Reshaping a minibinder for a Negativicutes nucleotidyltransferase domain

The binder covers a mixed surface on its target, a nucleotidyltransferase domain-containing protein from Negativicutes. A helical face presents aromatic and lysine side chains, a neighboring strand adds hydrophobic ones, and the nearby loops are rich in acids.

Target sequence: MCTAAKLKIITAAVVKSVLLVSDKVEKIILFGSQARGDGTAESDIDILVVVDEPSEDIYDLKKLIWKHTNDISLQYDEVISLIMKSVSEYDRMRNTLFYENVAREGIELYGRAS

Starting 64-residue binder: DDEEELAALMQKFIRFYFLYEYFEKKAKTENDKEAKKESHILMDALFKLFQAILRVYKRIRRAQ

Structure prediction before any mutation:
Amino acid sequence: MCTAAKLKIITAAVVKSVLLVSDKVEKIILFGSQARGDGTAESDIDILVVVDEPSEDIYDLKKLIWKHTNDISLQYDEVISLIMKSVSEYDRMRNTLFYENVAREGIELYGRAS
Amino acid sequence: DDEEELAALMQKFIRFYFLYEYFEKKAKTENDKEAKKESHILMDALFKLFQAILRVYKRIRRAQ
């Protein structure tokens, strides 16, 4: 299990890296076992990034963010499982179990102010 | 065994990486929409393979 101090350092590094790559990030959310506090030694750090980009433009952004999160994973010996969705994709998921789990258990690491 | 699993995952990652490079280059130089679709599928697969590699690697290191 990732310690609270280690988790804080890693999530801060991920947020910084994501925001350096894109100025269209709507939210960044920690979810899954680390957000619930019931992770094991083998648990991933699950992060959702919602971006205000068309779905077809997301792949170039994924590639850049993937490079940074992989570096962080290697540095801290933790697996970062990053899911990226456009705002439109995320809105279409409103009635899915995934969305409801994120809404219930997610910890917002970053949110764009309106 | 974890070391055999790691080697197999790394071998698959390398194969998919060369296929990804081929289709990405073809998509850009020939404006080939099917090659672009293939490159995106392969990129998603490579991302998942890298995560699987990290999970096995972490398991090996922490067993020591």
């Amino acid at each position: 299990m990732c310690t609270a101090a280690k988790l804080k350092i890693i999530t801060a590094a991920v947020v910084k890296s994501v925001l350096l790559v894109s100025d269209k990030v709507e939210k960044i959310i920690l979810f899954g076992s680390q957000a619930r506090g019931d992770g094991t030694a083998e648990s991933d750090i699950d992060i959702l990034v919602v971006v205000d980009e068309p779905s077809e433009d997301i792949y170039d952004l994924k590639k850049l963010i993937w490079k940074h999160t992989n570096d962080i994973s290697l540095q801290y010996d933790e697996v970062i499982s990053l899911i990226m969705k456009s705002v439109s994709e995320y809105d279409r998921m409103r009635n899915t179990l995934f969305y409801e789990n994120v809404a219930r258990e997610g910890i917002e690491l970053y949110g764009r102010a309106s | 065994d974890d070391e055999e699993e790691l080697a197999a995952l790394m071998q698959k990652f390398i194969r998919f990486y060369f296929l990804y490079e081929y289709f990405e280059k073809k998509a850009k130089t020939e404006n080939d929409k099917e090659a672009k679709k293939e490159s995106h599928i392969l990129m998603d697969a490579l991302f998942k393979l890298f995560q699987a590699i990290l999970r096995v690697y972490k398991r090996i290191r922490r067993a020591q």

Helix 2 of the binder makes most of the starting interface, running from target Y59 past W66 and L74 to D77 and E78, while helix 1 reaches target K63. All structures here are computed models, and the binding outcomes are predictions drawn from them rather than measurements. Each variant is built on the baseline, the best design so far, and only improvements are carried forward.

D44N/R62K, compared with the starting baseline, is predicted to reduce affinity for the target. Neutral asparagine gives up the aspartate's salt bridge to target K62 and its hydrogen bond to Y59. At the end of helix 2, lysine loses the arginine's bridges to target D77 and E78. Both substitutions look conservative, yet either could account for the drop.

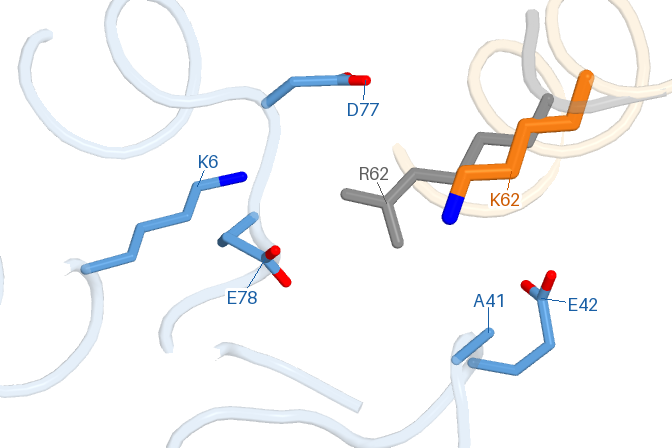
R62K near target K6, A41, D77 and E78, with the old side chain gray, the new one orange and target residues blue. Here and below, any dashes link polar atoms that lie close in one sampled model; only those that persist from model to model count as bonds in the text.

What K58R/R59L/R61N does, basically, is reduce predicted binding. R58 keeps the lysine's links to target A41 and E78 and adds a hydrogen bond to the D77 backbone, while positions 59 and 61 have little contact to lose. Binder R62, however, lets go of that same backbone and of E78, so the two arginines may be competing for one site.

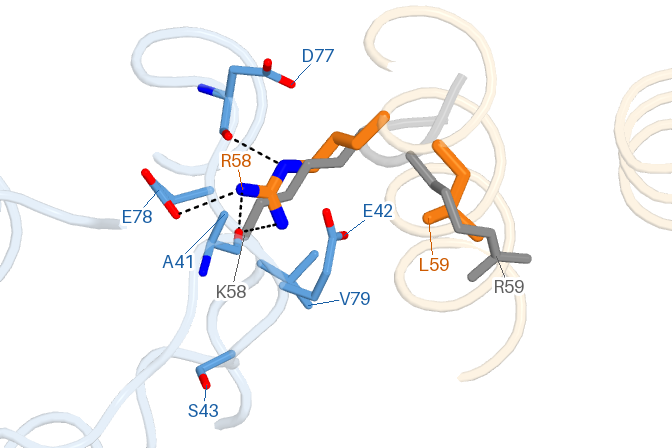
K58R and R59L beside target A41, E42, D77 and E78.

The way I see it, L54Q/K58N is a loss for predicted binding. Glutamine leaves the leucine's partner, target L74, for S73 and V79. Asparagine bonds to the target's D77 backbone but forfeits the A41 hydrogen bond and E78 salt bridge. Neutral amides seem poor replacements for a hydrophobic contact and a charge pair.

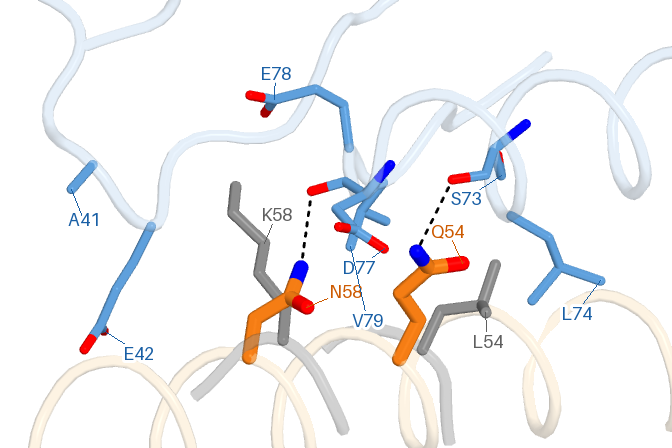
K58N and L54Q with target A41, S73, L74, D77, E78 and V79.

H40L/R59M is predicted to bind less tightly than the baseline. Binder H40 normally rests against target Y59, whereas R59 only grazes target E42. That makes the histidine the likelier cause, but the variant cannot be placed reliably on the target, so there are no new contacts to interpret.

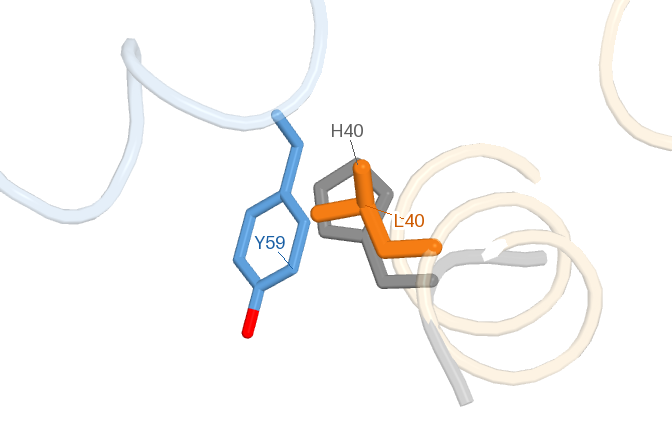
H40L next to target Y59.

In essence, M43T/D44S/R61K weakens modeled binding. Methionine spans target Y59, K62 and K63, while the shorter threonine reaches only K63. Serine loses the bridge to target K62 and the hydrogen bond to Y59, and binder Y20 releases target K63. A new salt bridge from K61 to target D77 apparently cannot make up for all this.

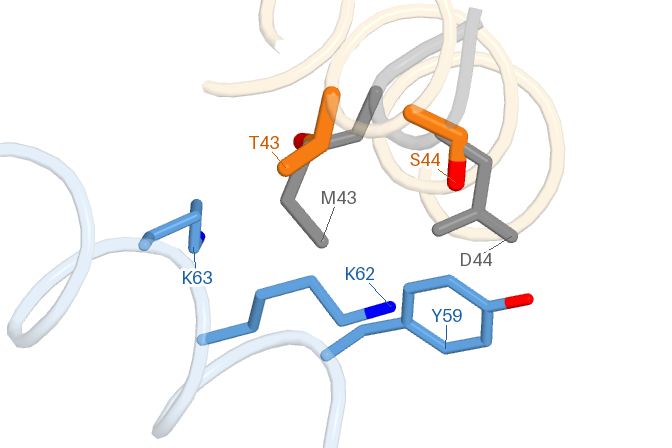
M43T and D44S facing target Y59, K62 and K63.

I read E24Y/F50V/Y57R as a gain for predicted binding. Position 57, previously without a steady partner, now lies against target L74 and forms a salt bridge with D77. Arginine suits this spot, offering a hydrocarbon stem to the leucine and a positive tip to the acid. That plausibly outweighs the lost bridge from E24 to target K63 and valine's fainter contact with target N70, though no substitution is isolated. All three enter the baseline.

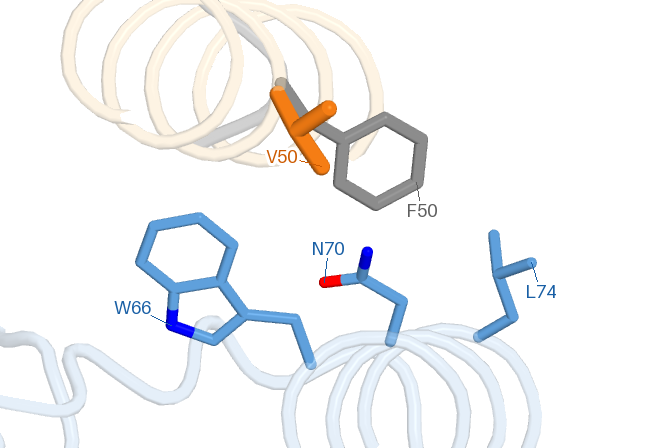
F50V near target W66, N70 and L74.

Against this new baseline, L54Y/R61I/R62Y is predicted to reduce affinity sharply. The bulky Y54 turns to target N70 and S73, leaving the hydrophobic L74 and V79 that leucine covers. Replacing the arginines also removes salt bridges to target D77 and E42, so the helix end probably matches the acidic loops much less well.

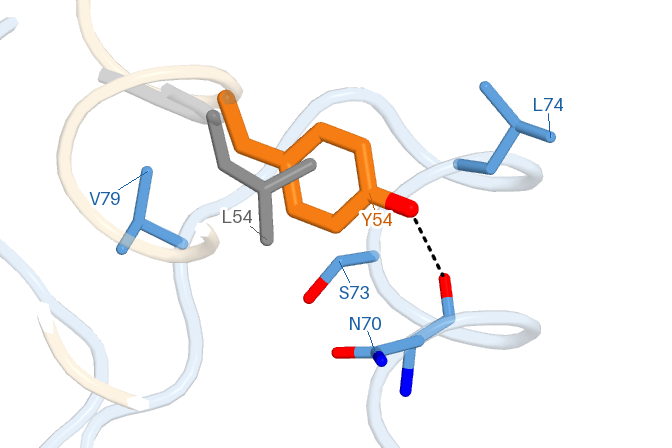
L54Y among target N70, S73, L74 and V79.

What M43I/R61K/R62A does is lower computed affinity. Isoleucine still meets target Y59 and K63, and lysine keeps the bridge to target D77, but alanine cannot replace the arginine's bridge to target E42. Farther away, binder K36 loses target E56 and binder D44 loses target Y59, so the cost may be spread along the helix.

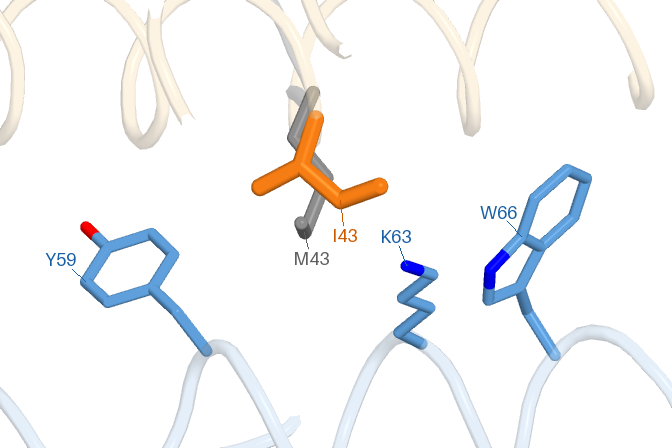
M43I with target Y59, K63 and W66.

To my eye, Y17F/K33E/F47M is a predicted gain for binding. The flexible M47 keeps the phenylalanine's contact with target W66 and exchanges L82 for K62, perhaps fitting more easily than a rigid ring. F17 has no lasting target contact, E33 puts a negative charge near target E56, and binder R62 loses target E42, so the contacts explain the improvement poorly. The three substitutions are carried forward together.

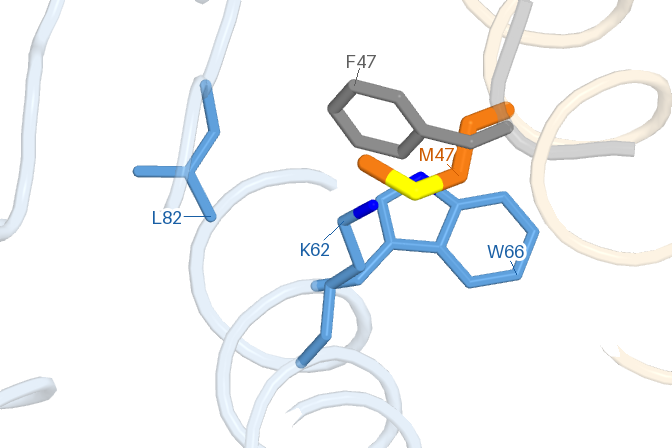
F47M beside target K62, W66 and L82.

L6V/L19R/K25Q, compared with that baseline, is predicted to reduce affinity greatly. None of these helix 1 positions engages the target steadily, before or after. Yet helix 2 contacts shift, with binder D44 losing target Y59 and binder Q51 moving from target S81 to the I80 backbone. Shrinking one leucine and replacing another with a charge may disturb the binder's own packing.

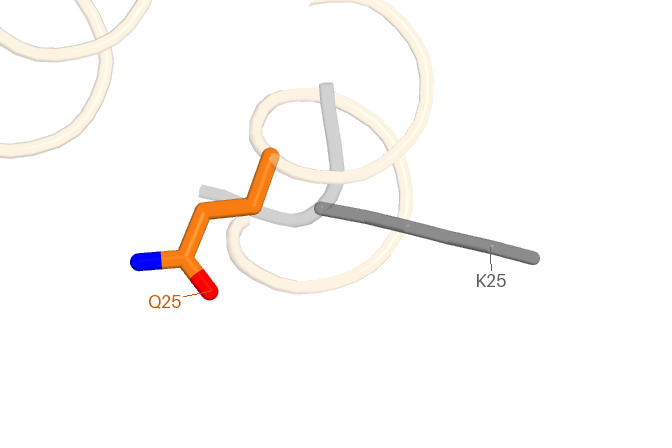
K25Q, with no target residue close enough to be drawn.

Basically, K36F/L46R/R62L causes a large fall in predicted binding. It removes the charges that pair binder K36 with target E56 and binder R62 with target E78, and puts a charge where leucine skirts target W66. Any of these could hurt, but the modeled complex is too uncertain to say which.

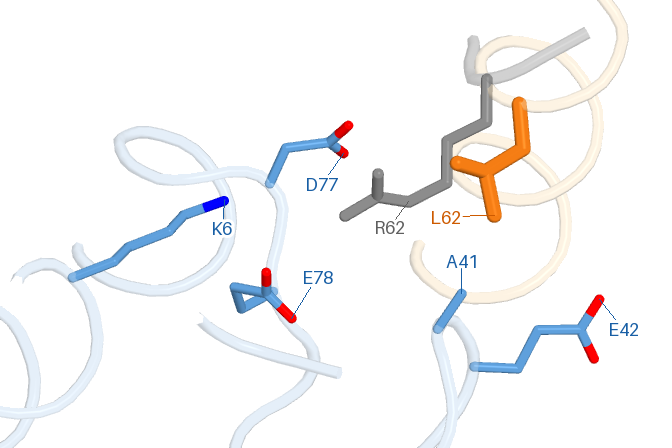
R62L near target K6, E42, D77 and E78.

The way I see it, H40R/M43I/Q51L is a non-event for predicted binding. Arginine retains target Y59 and reaches on to hydrogen-bond with the E56 backbone. In return, I43 loses target K62, L51 loses target V79, and binder K28 parts from target D60. Gains and losses may roughly cancel, and the baseline stands.

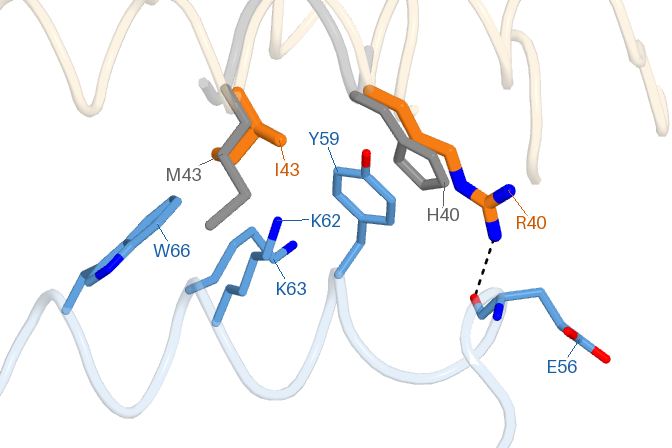
M43I and H40R with target E56, Y59, K62 and K63.

K28N/V50I/L54Q is expected to lower affinity relative to the baseline. Isoleucine touches target W66 as valine does, but N28 loses the salt bridge to target D60. The polar Q54 gives up leucine's close fit against target L74 and V79, and nearby binder R57 loses both L74 and D77. Leucine may therefore help to position that arginine.

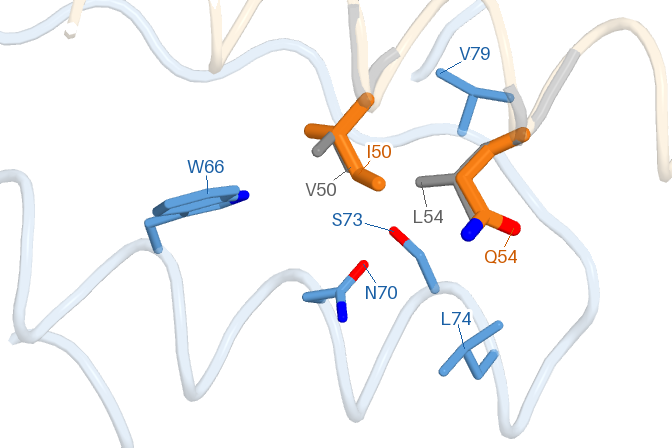
L54Q and V50I facing target W66, N70, L74 and V79.

What H40K/R57Y/R61K does, basically, is cut predicted binding steeply. The two lysines keep their predecessors' partners, target Y59 and D77. Restoring tyrosine at 57, however, removes that position's contact with target L74 and its bridge to D77. I suspect this reversal most, although binder K28, Q51 and L54 also lose contacts.

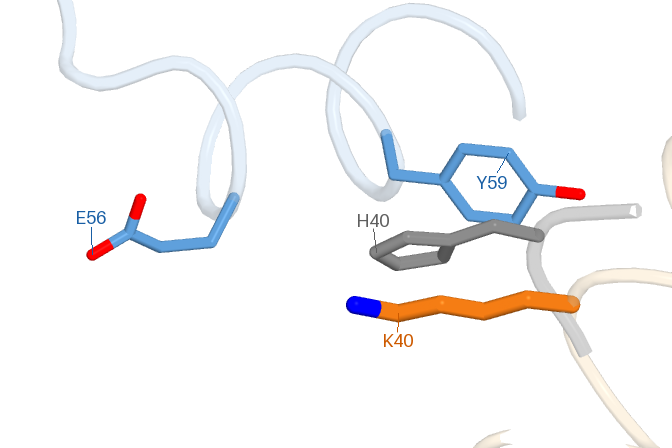
H40K beside target E56 and Y59.

I count A7L/Q51A as a gain for modeled binding. Position 7 has no settled target contact in either form. Alanine largely withdraws from target V79 and S81, where glutamine sits, while binder M47 now reaches target L82. A small, helix-favoring residue may let helix 2 settle better against the strand, or L7 may stabilize the binder itself. Both join the baseline.

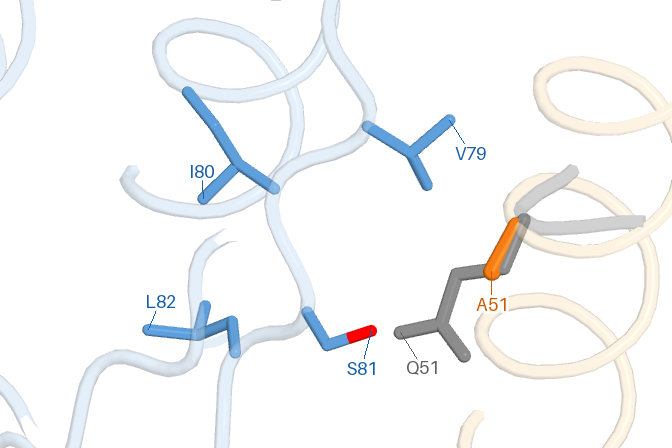
Q51A opposite target V79, I80, S81 and L82.

K25Q/R61K, compared with the updated baseline, is predicted to preserve affinity, and is not kept. Position 25 stays out of the interface, and lysine maintains the salt bridge to target D77. Either positive side chain seems adequate at 61. The result also suggests that the large loss with L6V/L19R/K25Q comes from one or both leucine substitutions.

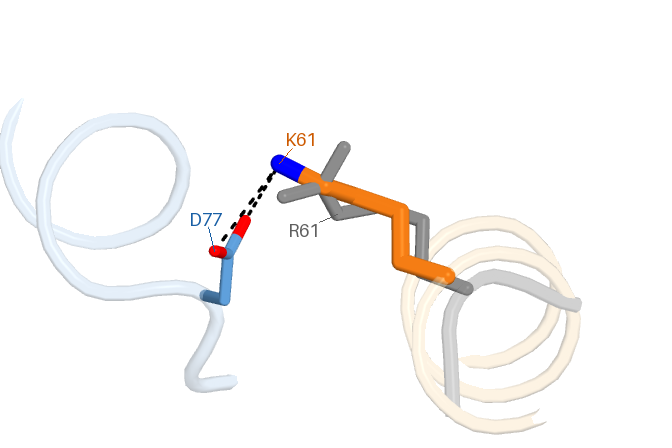
R61K next to target D77.

Put simply, M47I/K58Y makes predicted binding much weaker. The branched isoleucine holds only target W66, where methionine also reaches K62 and L82. Tyrosine loses the lysine's hydrogen bond to the target A41 backbone and its bridge to E78, and binder R57 slips off target L74. Damage to both the hydrophobic center and the charged end may explain the size of the drop.

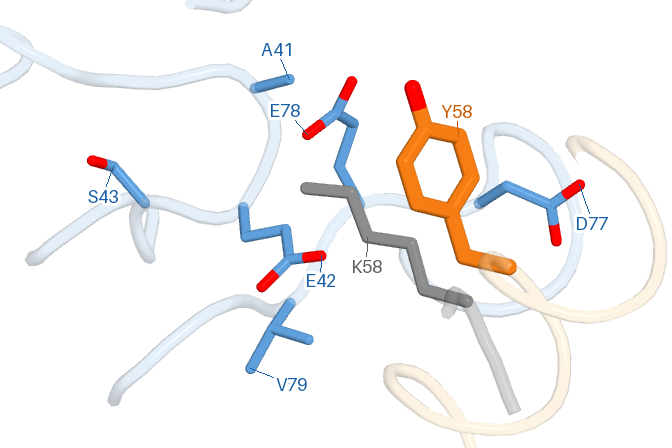
K58Y near target A41, D77 and E78.

As I see it, F16Y/E21N/M43V is a loss for computed binding. Positions 16 and 21 have no persistent target partner either way. Valine keeps target Y59 and K63 but falls short of W66, and binder K28 loses target D60. The shorter reach is a plausible cause, though an indirect effect through helix 1 is possible too.

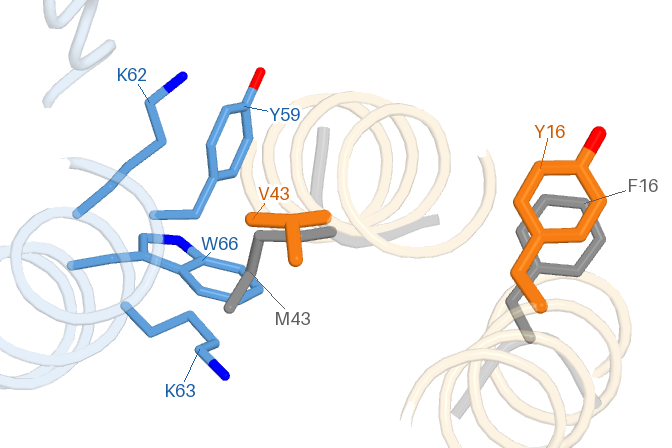
M43V and F16Y with target Y59, K62, K63 and W66.

The best design overall carries A7L/Y17F/E24Y/K33E/F47M/F50V/Q51A/Y57R. It is predicted to bind far better than the start, and its interface is modeled with confidence.

Final binder sequence: DDEEELLALMQKFIRFFFLYEYFYKKAKTENDEEAKKESHILMDALMKLVAAILRVRKRIRRAQ

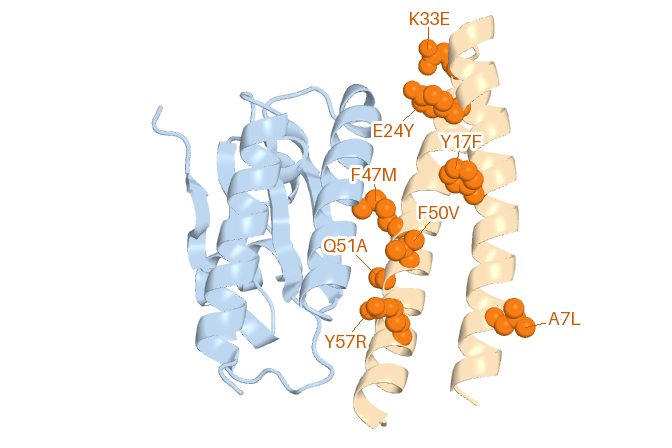
The whole final complex, with the target pale blue, the binder pale orange and side chains that differ from the start as orange spheres.

For this target, the predictions favor a helix with a nonpolar middle and a positively charged end. In the middle, flexible M43 and M47 spread over target Y59, K62, K63, W66 and L82, while V50 meets W66 and L54 covers L74 and V79, with a small alanine at binder position 51. At the end, binder R57, K58, R61 and R62 engage target D77 and E78, and lysine appears acceptable at 61. Around target Y59, the favored design keeps binder H40 and D44, the latter paired with target K62. Helix 1 adds Y20 against target K63, and Y24 and K28 against target D60.

The predictions disfavor glutamine or tyrosine at binder position 54, short side chains at 43, removing the acid at 44, replacing R57, K58 or R62, and probably disturbing the helix 1 leucines. Because every variant combines substitutions, these preferences are inferences, firmest where several variants agree.